The target is a DUF1659 domain-containing protein from Caballeronia hypogeia.

Target sequence: MNATITSHQTAANGDPELHVFTFQVDGDGVPRSQQVTVRTARVLARELDNRTALDALMRAIASAQPSDYDALVGTRYEDT

Starting nanobody, numbered sequentially along the chain: QVQLVESGGGLVQAGDSLRLACAASGITYDPIFIGWFRQAPGKEREYIARIIIQFDMMYYADSVKGRYTISRDNAKNTAYLQMNSLKPEDTANYYCAAKVILRTNGKTKDVDYWGQGTQVTVSS

Predicted complex (target, then binder):
Amino acid sequence: MNATITSHQTAANGDPELHVFTFQVDGDGVPRSQQVTVRTARVLARELDNRTALDALMRAIASAQPSDYDALVGTRYEDT
Amino acid sequence: QVQLVESGGGLVQAGDSLRLACAASGITYDPIFIGWFRQAPGKEREYIARIIIQFDMMYYADSVKGRYTISRDNAKNTAYLQMNSLKPEDTANYYCAAKVILRTNGKTKDVDYWGQGTQVTVSS
Repeated sequence: MNATITSHQTAANGDPELHVFTFQVDGDGVPRSQQVTVRTARVLARELDNRTALDALMRAIASAQPSDYDALVGTRYEDT
Repeated sequence: QVQLVESGGGLVQAGDSLRLACAASGITYDPIFIGWFRQAPGKEREYIARIIIQFDMMYYADSVKGRYTISRDNAKNTAYLQMNSLKPEDTANYYCAAKVILRTNGKTKDVDYWGQGTQVTVSS
């Protein structure tokens, strides 16, 4: 499985936790586009093992500063 | 108020299959994940499987990979655990758990909910 961040959308109210990332998941079936808020990514980064592409993607979002969110677009993660 | 109720446990023989169900009520929006844990006598609670609801992605502990399948019914707030090729070492109390983001007065927090468990006993 692999996952690629395809876009970042800012939150209208300025709350960093309400920023939304869109990502593509591939290599485990039908390719699909998914969305996650920073809030949900922070929860998943704490709760999941660091063994899958999705886990790596969530940790990258959770560890980034809001000023760096746009720089995550285009980053690809793969299973380890 | 959120409640999780497990069902489908029982006494079976080695090699048999069982299907557990976890019915959730009182949830106003989808949980982040629903999962299954088990606790054998004298042991600590062990993670078995989880499904990340929003992404429909399933994760398994190595001890059950290939034998257990987690799924859910999109029309109901119910998660399932299909357990195949059961072994005596699978004997345990099986718990359903859900992690939910709650919103109160514009604030959010994540909370874990646990069921009361269902016993699975596998005889040789």

Every structure and outcome described here is a model's prediction, and none has been measured.

Is a variant with I to L at position 52, F to Y at 55 and K to R at 99 expected to keep, gain or lose binding? In CDR2, I52 rests on target L44 and L48, and F55 on target F23, Q34, V36, L54 and M58. In CDR3, K99 touches target V43 and pairs with its E47.

It is likely to lose binding. No reliable pose emerges, so the cause is unclear despite the conservative chemistry.

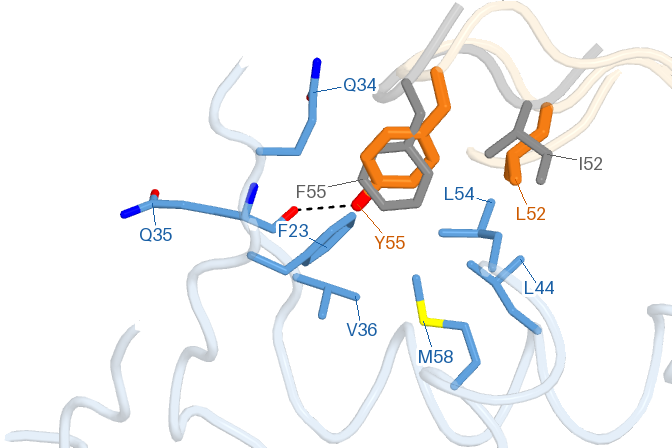
Replacements F to Y at 55 and I to L at 52 near target F23, V36 and L44, with old side chains gray, new ones orange and target residues blue. Dashes in these pictures mark polar contacts in a single prediction; the text goes by what most predictions agree on, which may be fewer bonds.

Do P to L at position 31 and T to S at 108 make the binder stickier? P31, in CDR1, has no lasting contact, and T108, in CDR3, grazes target E17 and R39.

Yes, it is predicted to be stickier, and this becomes the running best. L31 stays uninvolved, while S108 hydrogen-bonds to target E17. Binder D30 now pairs with target R39, as binder D110 lets go of it, and I101 meets target R39 and V43. The loops may settle better, though neither replacement can take sole credit.

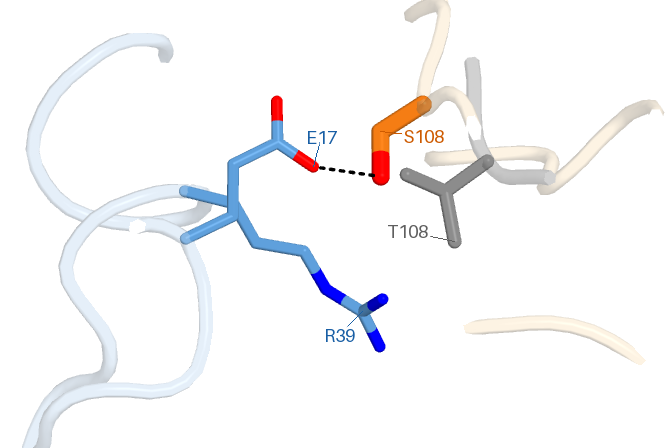
T to S at 108, with target E17 and R39.

Would D to N at position 30 be preferred over the running best? D30, in CDR1, forms a salt bridge with target R39.

No, neither is predicted to bind better. Neutral N30 only brushes that arginine, suggesting that the bridge contributes little overall. D30 stays.

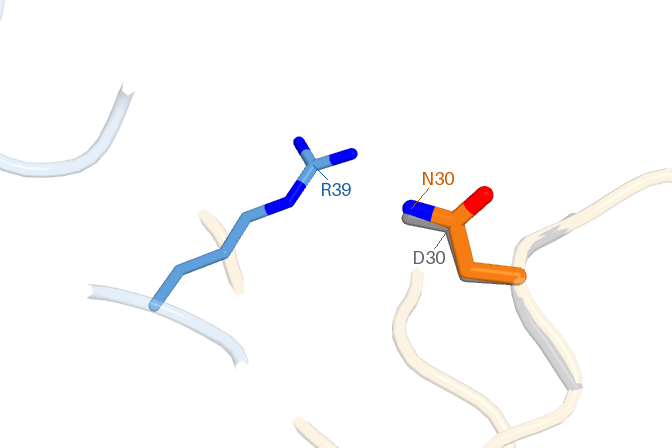
D to N at 30, with target R39.

Do F to S at position 55, R to D at 103 and D to F at 110 reduce affinity? F55 lies in the target's hydrophobic patch around F23. In CDR3, R103 pairs with target D15, and D110 with target R46.

Yes, predicted affinity falls sharply, and no dependable pose is found. Giving up a greasy ring and two complementary charges at once may be too much.

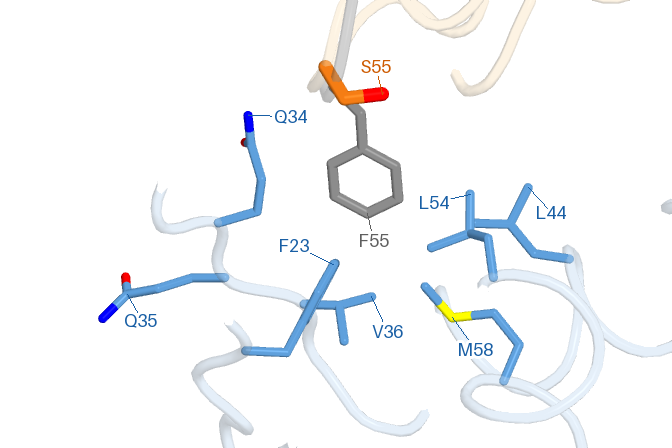
F to S at 55, laid onto the earlier pose, with target F23, V36 and M58.

Is I to Y at position 52 better, worse or the same? I52 sits against target L44 and L48.

Predicted binding is worse. Y52 reaches both leucines, but binder R50 and Q54 lose their hydrogen bonds to the backbone of target E47 and Q35, and Q54 turns to target T40. The bulkier ring probably displaces CDR2.

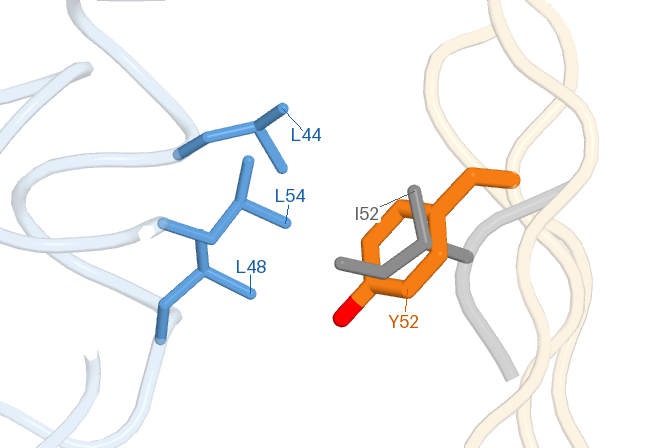
I to Y at 52, with target L44, L48 and L54.

Should I to L at position 52, F to L at 55 and Y to R at 59 keep, gain or lose binding? I52 and F55 make hydrophobic contacts, and Y59, also in CDR2, leans on target L48 and T52.

The variant is likely to keep it, and the running best stands. L52 retains both target leucines, L55 covers less of the patch, and R59 forms a salt bridge with target D55. Gains and losses may cancel.

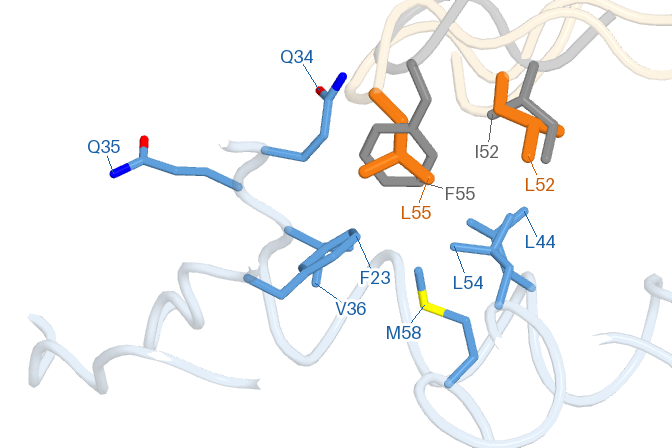
F to L at 55 and I to L at 52, with target F23, V36 and L44.

Do D to N at position 30, I to L at 101 and S to D at 108 make a stickier binder? D30 pairs with target R39, I101 in CDR3 touches target R39 and V43, and S108 bonds to target E17.

No, it is modelled as less sticky. N30 loses contact, L101 misses target V43, and D108 trades target E17 for a bridge to R39. Since N30 alone makes little difference, suspicion falls on the CDR3 replacements.

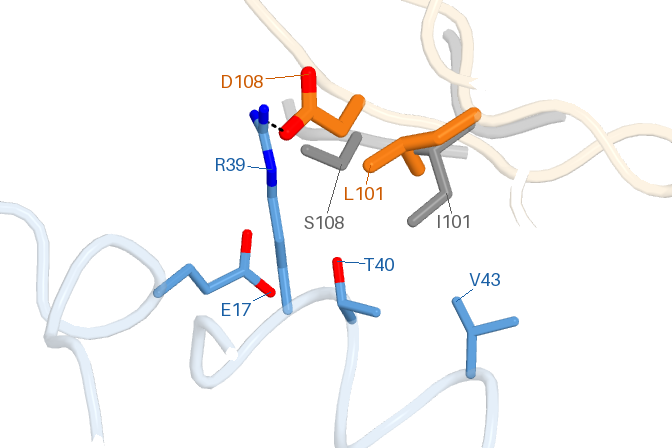
I to L at 101 and S to D at 108, with target E17, R39 and V43.

Would F to Y at position 55, by itself, be preferred? F55 contacts target F23, Q34, V36, L44, L54 and M58.

No, their predicted binding is about equal, so F55 stays. Y55 gives up target V36, L44 and L54 but hydrogen-bonds to the backbone of target Q35, which may compensate here.

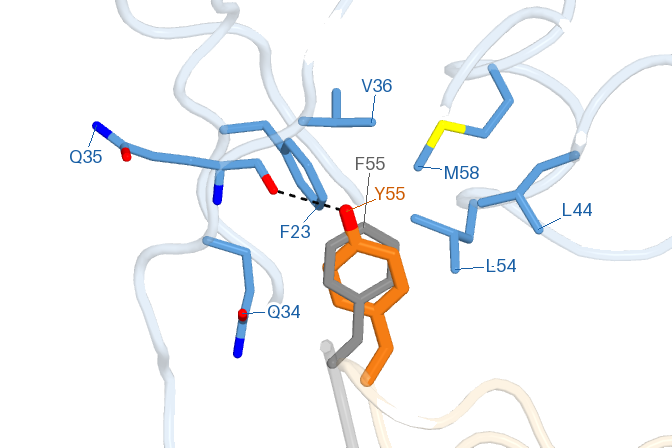
F to Y at 55, with target F23, Q35 and M58.

Do F to I at position 33, M to N at 57 and S to T at 108 reduce affinity? F33, in CDR1, lies against target E47, M57 in CDR2 touches target M1 and L54, and S108 bonds to target E17.

No, predicted affinity is about level, and nothing is carried forward. I33 adds target L44, N57 keeps only L54, and T108 still bonds to E17. These positions seem to allow some latitude.

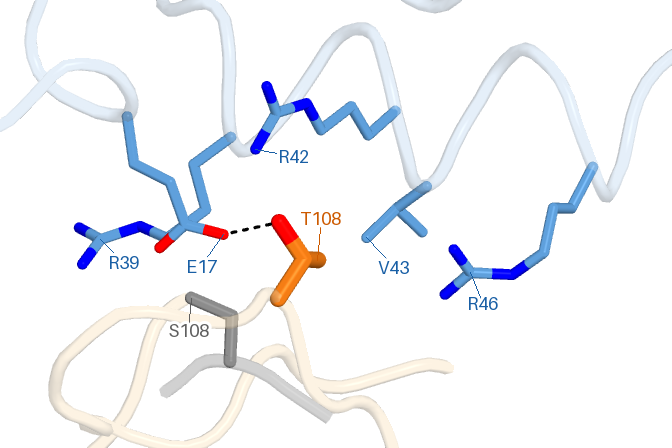
S to T at 108, with the old binder laid onto the new pose, near target E17 and R39.

Is a variant with F to R at position 55 and G to E at 106 better, worse or the same? F55 occupies the hydrophobic patch, and G106, in CDR3, skims target D15.

It is computed to be far worse, with no trustworthy pose. Burying arginine among greasy residues and bringing glutamate near an aspartate could both be costly.

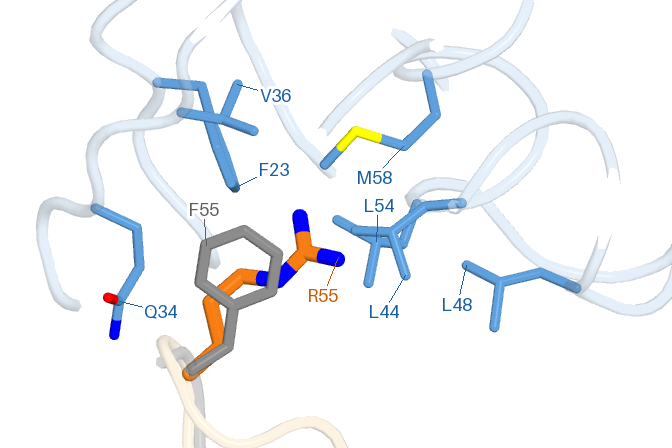
F to R at 55, laid onto the earlier pose, with target F23, L44 and M58.

Are F to Y at position 33, Y to L at 59 and T to V at 104 expected to keep, gain or lose binding? F33 touches target E47, Y59 touches target L48 and T52, and T104, in CDR3, has no regular partner.

The variant is likely to gain binding and becomes the running best. Y33 keeps its contact with target E47 and adds a hydrogen bond, L59 hardly reaches target L48, and V104 stays free. The new hydroxyl is a plausible cause, though untested alone.

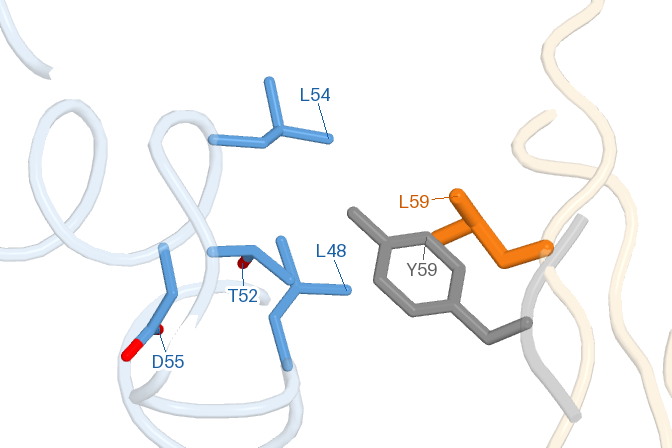
Y to L at 59, with target L48, T52, L54 and D55.

Does F to A at position 55 make this binder stickier? F55 now contacts target F23, Q34, V36, L44 and M58, and its backbone bonds to Q34.

No, it is predicted to be about equally sticky, and F55 remains. A55 keeps only the backbone bond, but neighboring binder Q54 exchanges its bond to target Q35 for bonds to T37 and T40. These may offset the missing ring.

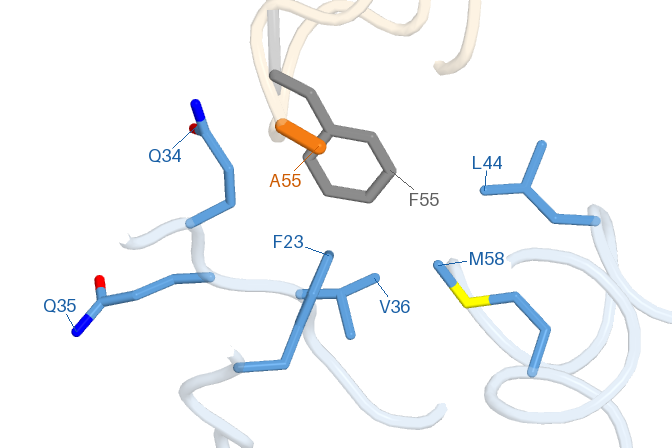
F to A at 55, with target F23, Q34 and V36.

Would F to Y at position 55 be preferred over the present running best? F55 has the same hydrophobic contacts and backbone bond to target Q34.

No, the running best is predicted to bind far better. Y55 bonds to the backbone of target Q35 but loses the Q34 bond, V36 and L44, while binder R103 loses its bridge to target E17. A similar local trade was harmless earlier, so the outcome seems to depend on the surrounding sequence.

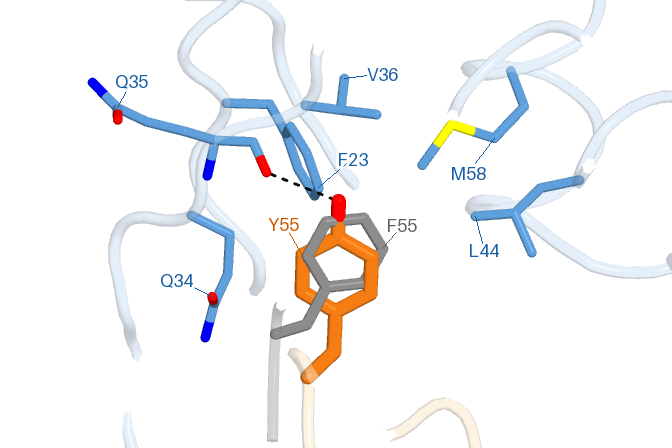
F to Y at 55, with target Q34, Q35, V36 and L44.

Does D to N at position 30 reduce affinity in this background? D30 still pairs with target R39.

No, it raises predicted affinity, giving a new running best. N30 again only brushes that arginine. The contacts do not explain why a previously neutral replacement now helps.

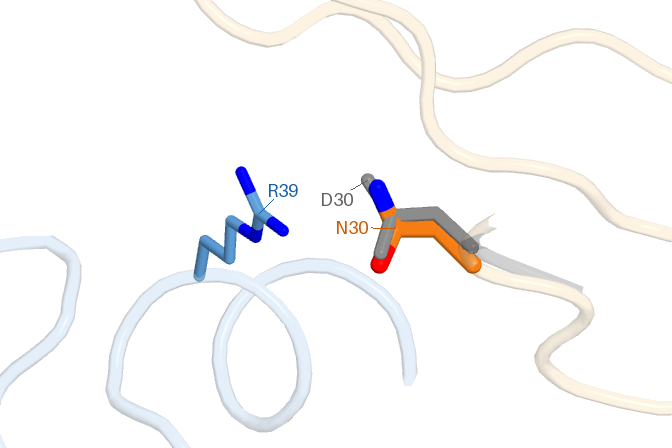
D to N at 30, beside target R39.

Is a variant with F to V at position 55 and R to Y at 103 better, worse or the same? F55 spans the hydrophobic patch, and R103 bridges to target D15 and E17, close to the like-charged R39.

It is predicted to be far worse. V55 rests only on target F23 and V36, and Y103 hydrogen-bonds to target R39. With alanine tolerated at 55, the lost salt bridges are the likelier cause.

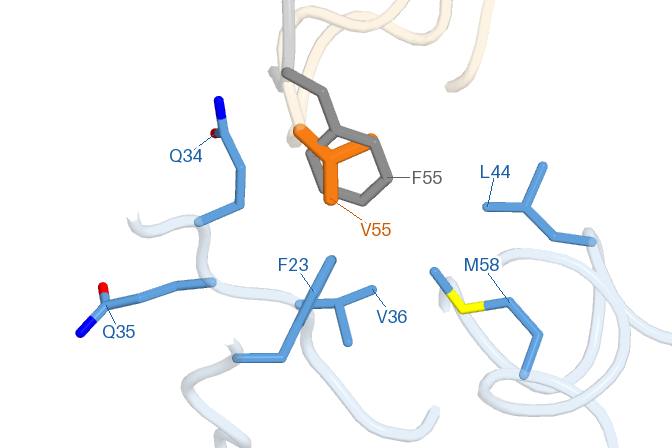
F to V at 55, with target F23, V36, L44 and M58.

Should F to L at position 55 and D to H at 110 keep, gain or lose binding? F55 reaches target L44 and M58 among others, and D110 touches target V43 and pairs with R46, near the acidic E47.

The variant is likely to lose binding. L55 falls short of target L44 and M58, and H110 offers target R46 a hydrogen bond in place of a salt bridge. The weaker pairing may matter, though it is not isolated.

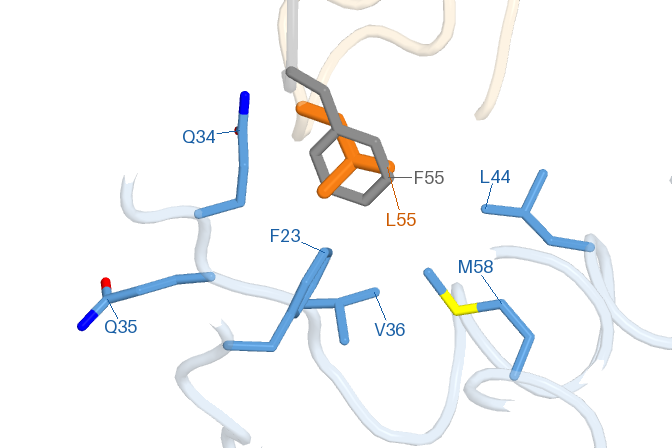
F to L at 55, with target F23, Q34, L44 and M58.

Do F to Y at position 55 and S to K at 108 make the binder stickier? F55 sits in its usual patch, and S108 bonds to target E17.

No, it is expected to be much less sticky. Y55 again loses target V36 and L44, and K108 abandons target E17 to lie against the positive R39. Repulsion may contribute, but tyrosine alone does great harm in a nearly identical design.

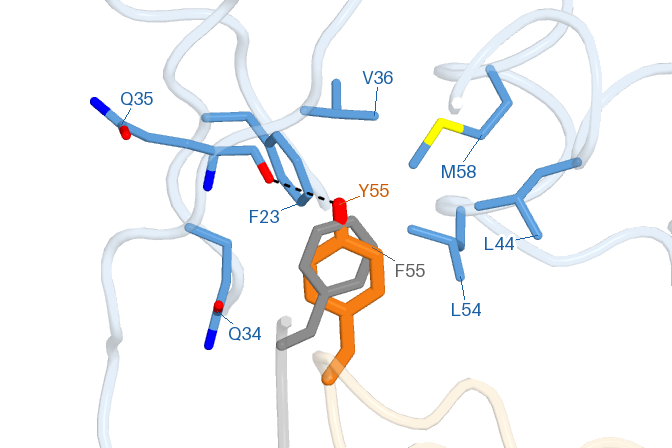
F to Y at 55, with target F23, Q35, V36 and L44.

Would a variant with F to D at position 55, L to F at 59 and K to Q at 99 be preferred? F55 covers the hydrophobic patch, L59 grazes target L48, and K99 touches target V43 and pairs with E47.

No, the running best is predicted to bind far better, and the variant finds no convincing pose. Burying an acid and removing a salt bridge are both plausible reasons.

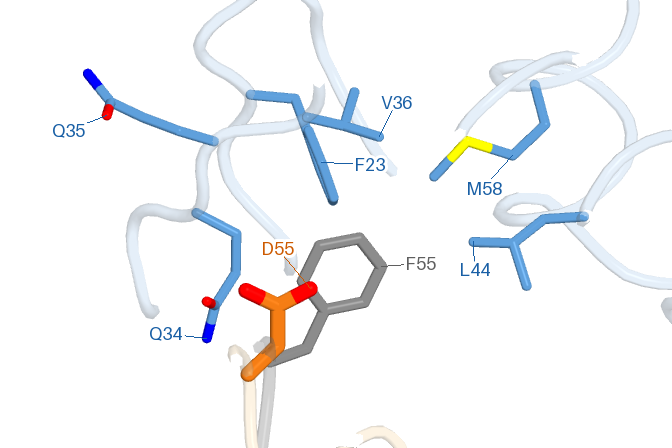
F to D at 55, laid onto the earlier pose, with target F23, V36 and M58.

The best design overall carries D to N at 30, P to L at 31, F to Y at 33, Y to L at 59, T to V at 104 and T to S at 108. It is predicted to bind far better than the start, with moderate confidence in its interface.

Final sequence: QVQLVESGGGLVQAGDSLRLACAASGITYNLIYIGWFRQAPGKEREYIARIIIQFDMMLYADSVKGRYTISRDNAKNTAYLQMNSLKPEDTANYYCAAKVILRVNGKSKDVDYWGQGTQVTVSS

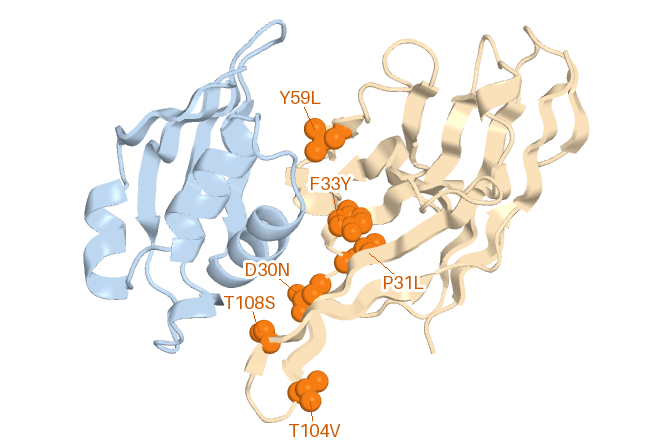
The final complex, target pale blue and binder pale orange, with side chains that differ from the start as orange spheres.

The predictions favor a binder that combines hydrophobic contact with matched charges. Binder I32, I52 and I101 cover the target helix around V43 and L44, and position 52 suits a compact aliphatic side chain better than tyrosine. Binder F55 covers target F23, V36 and M58, although alanine can match it, apparently with help from Q54.

Among polar contacts, the favored design surrounds target E47 with Y33, R50 and K99, and pairs binder R103 with target D15 and E17, D110 with target R46, and D62 with target R51. A small hydroxyl side chain at 108 suits target E17, and position 30 needs no acid.

The predictions discourage tyrosine at 55 once Y33, L59 and V104 are present. Charges at 55 or 108 and replacements at 99, 103 or 110 also look risky, though each appears only alongside other changes.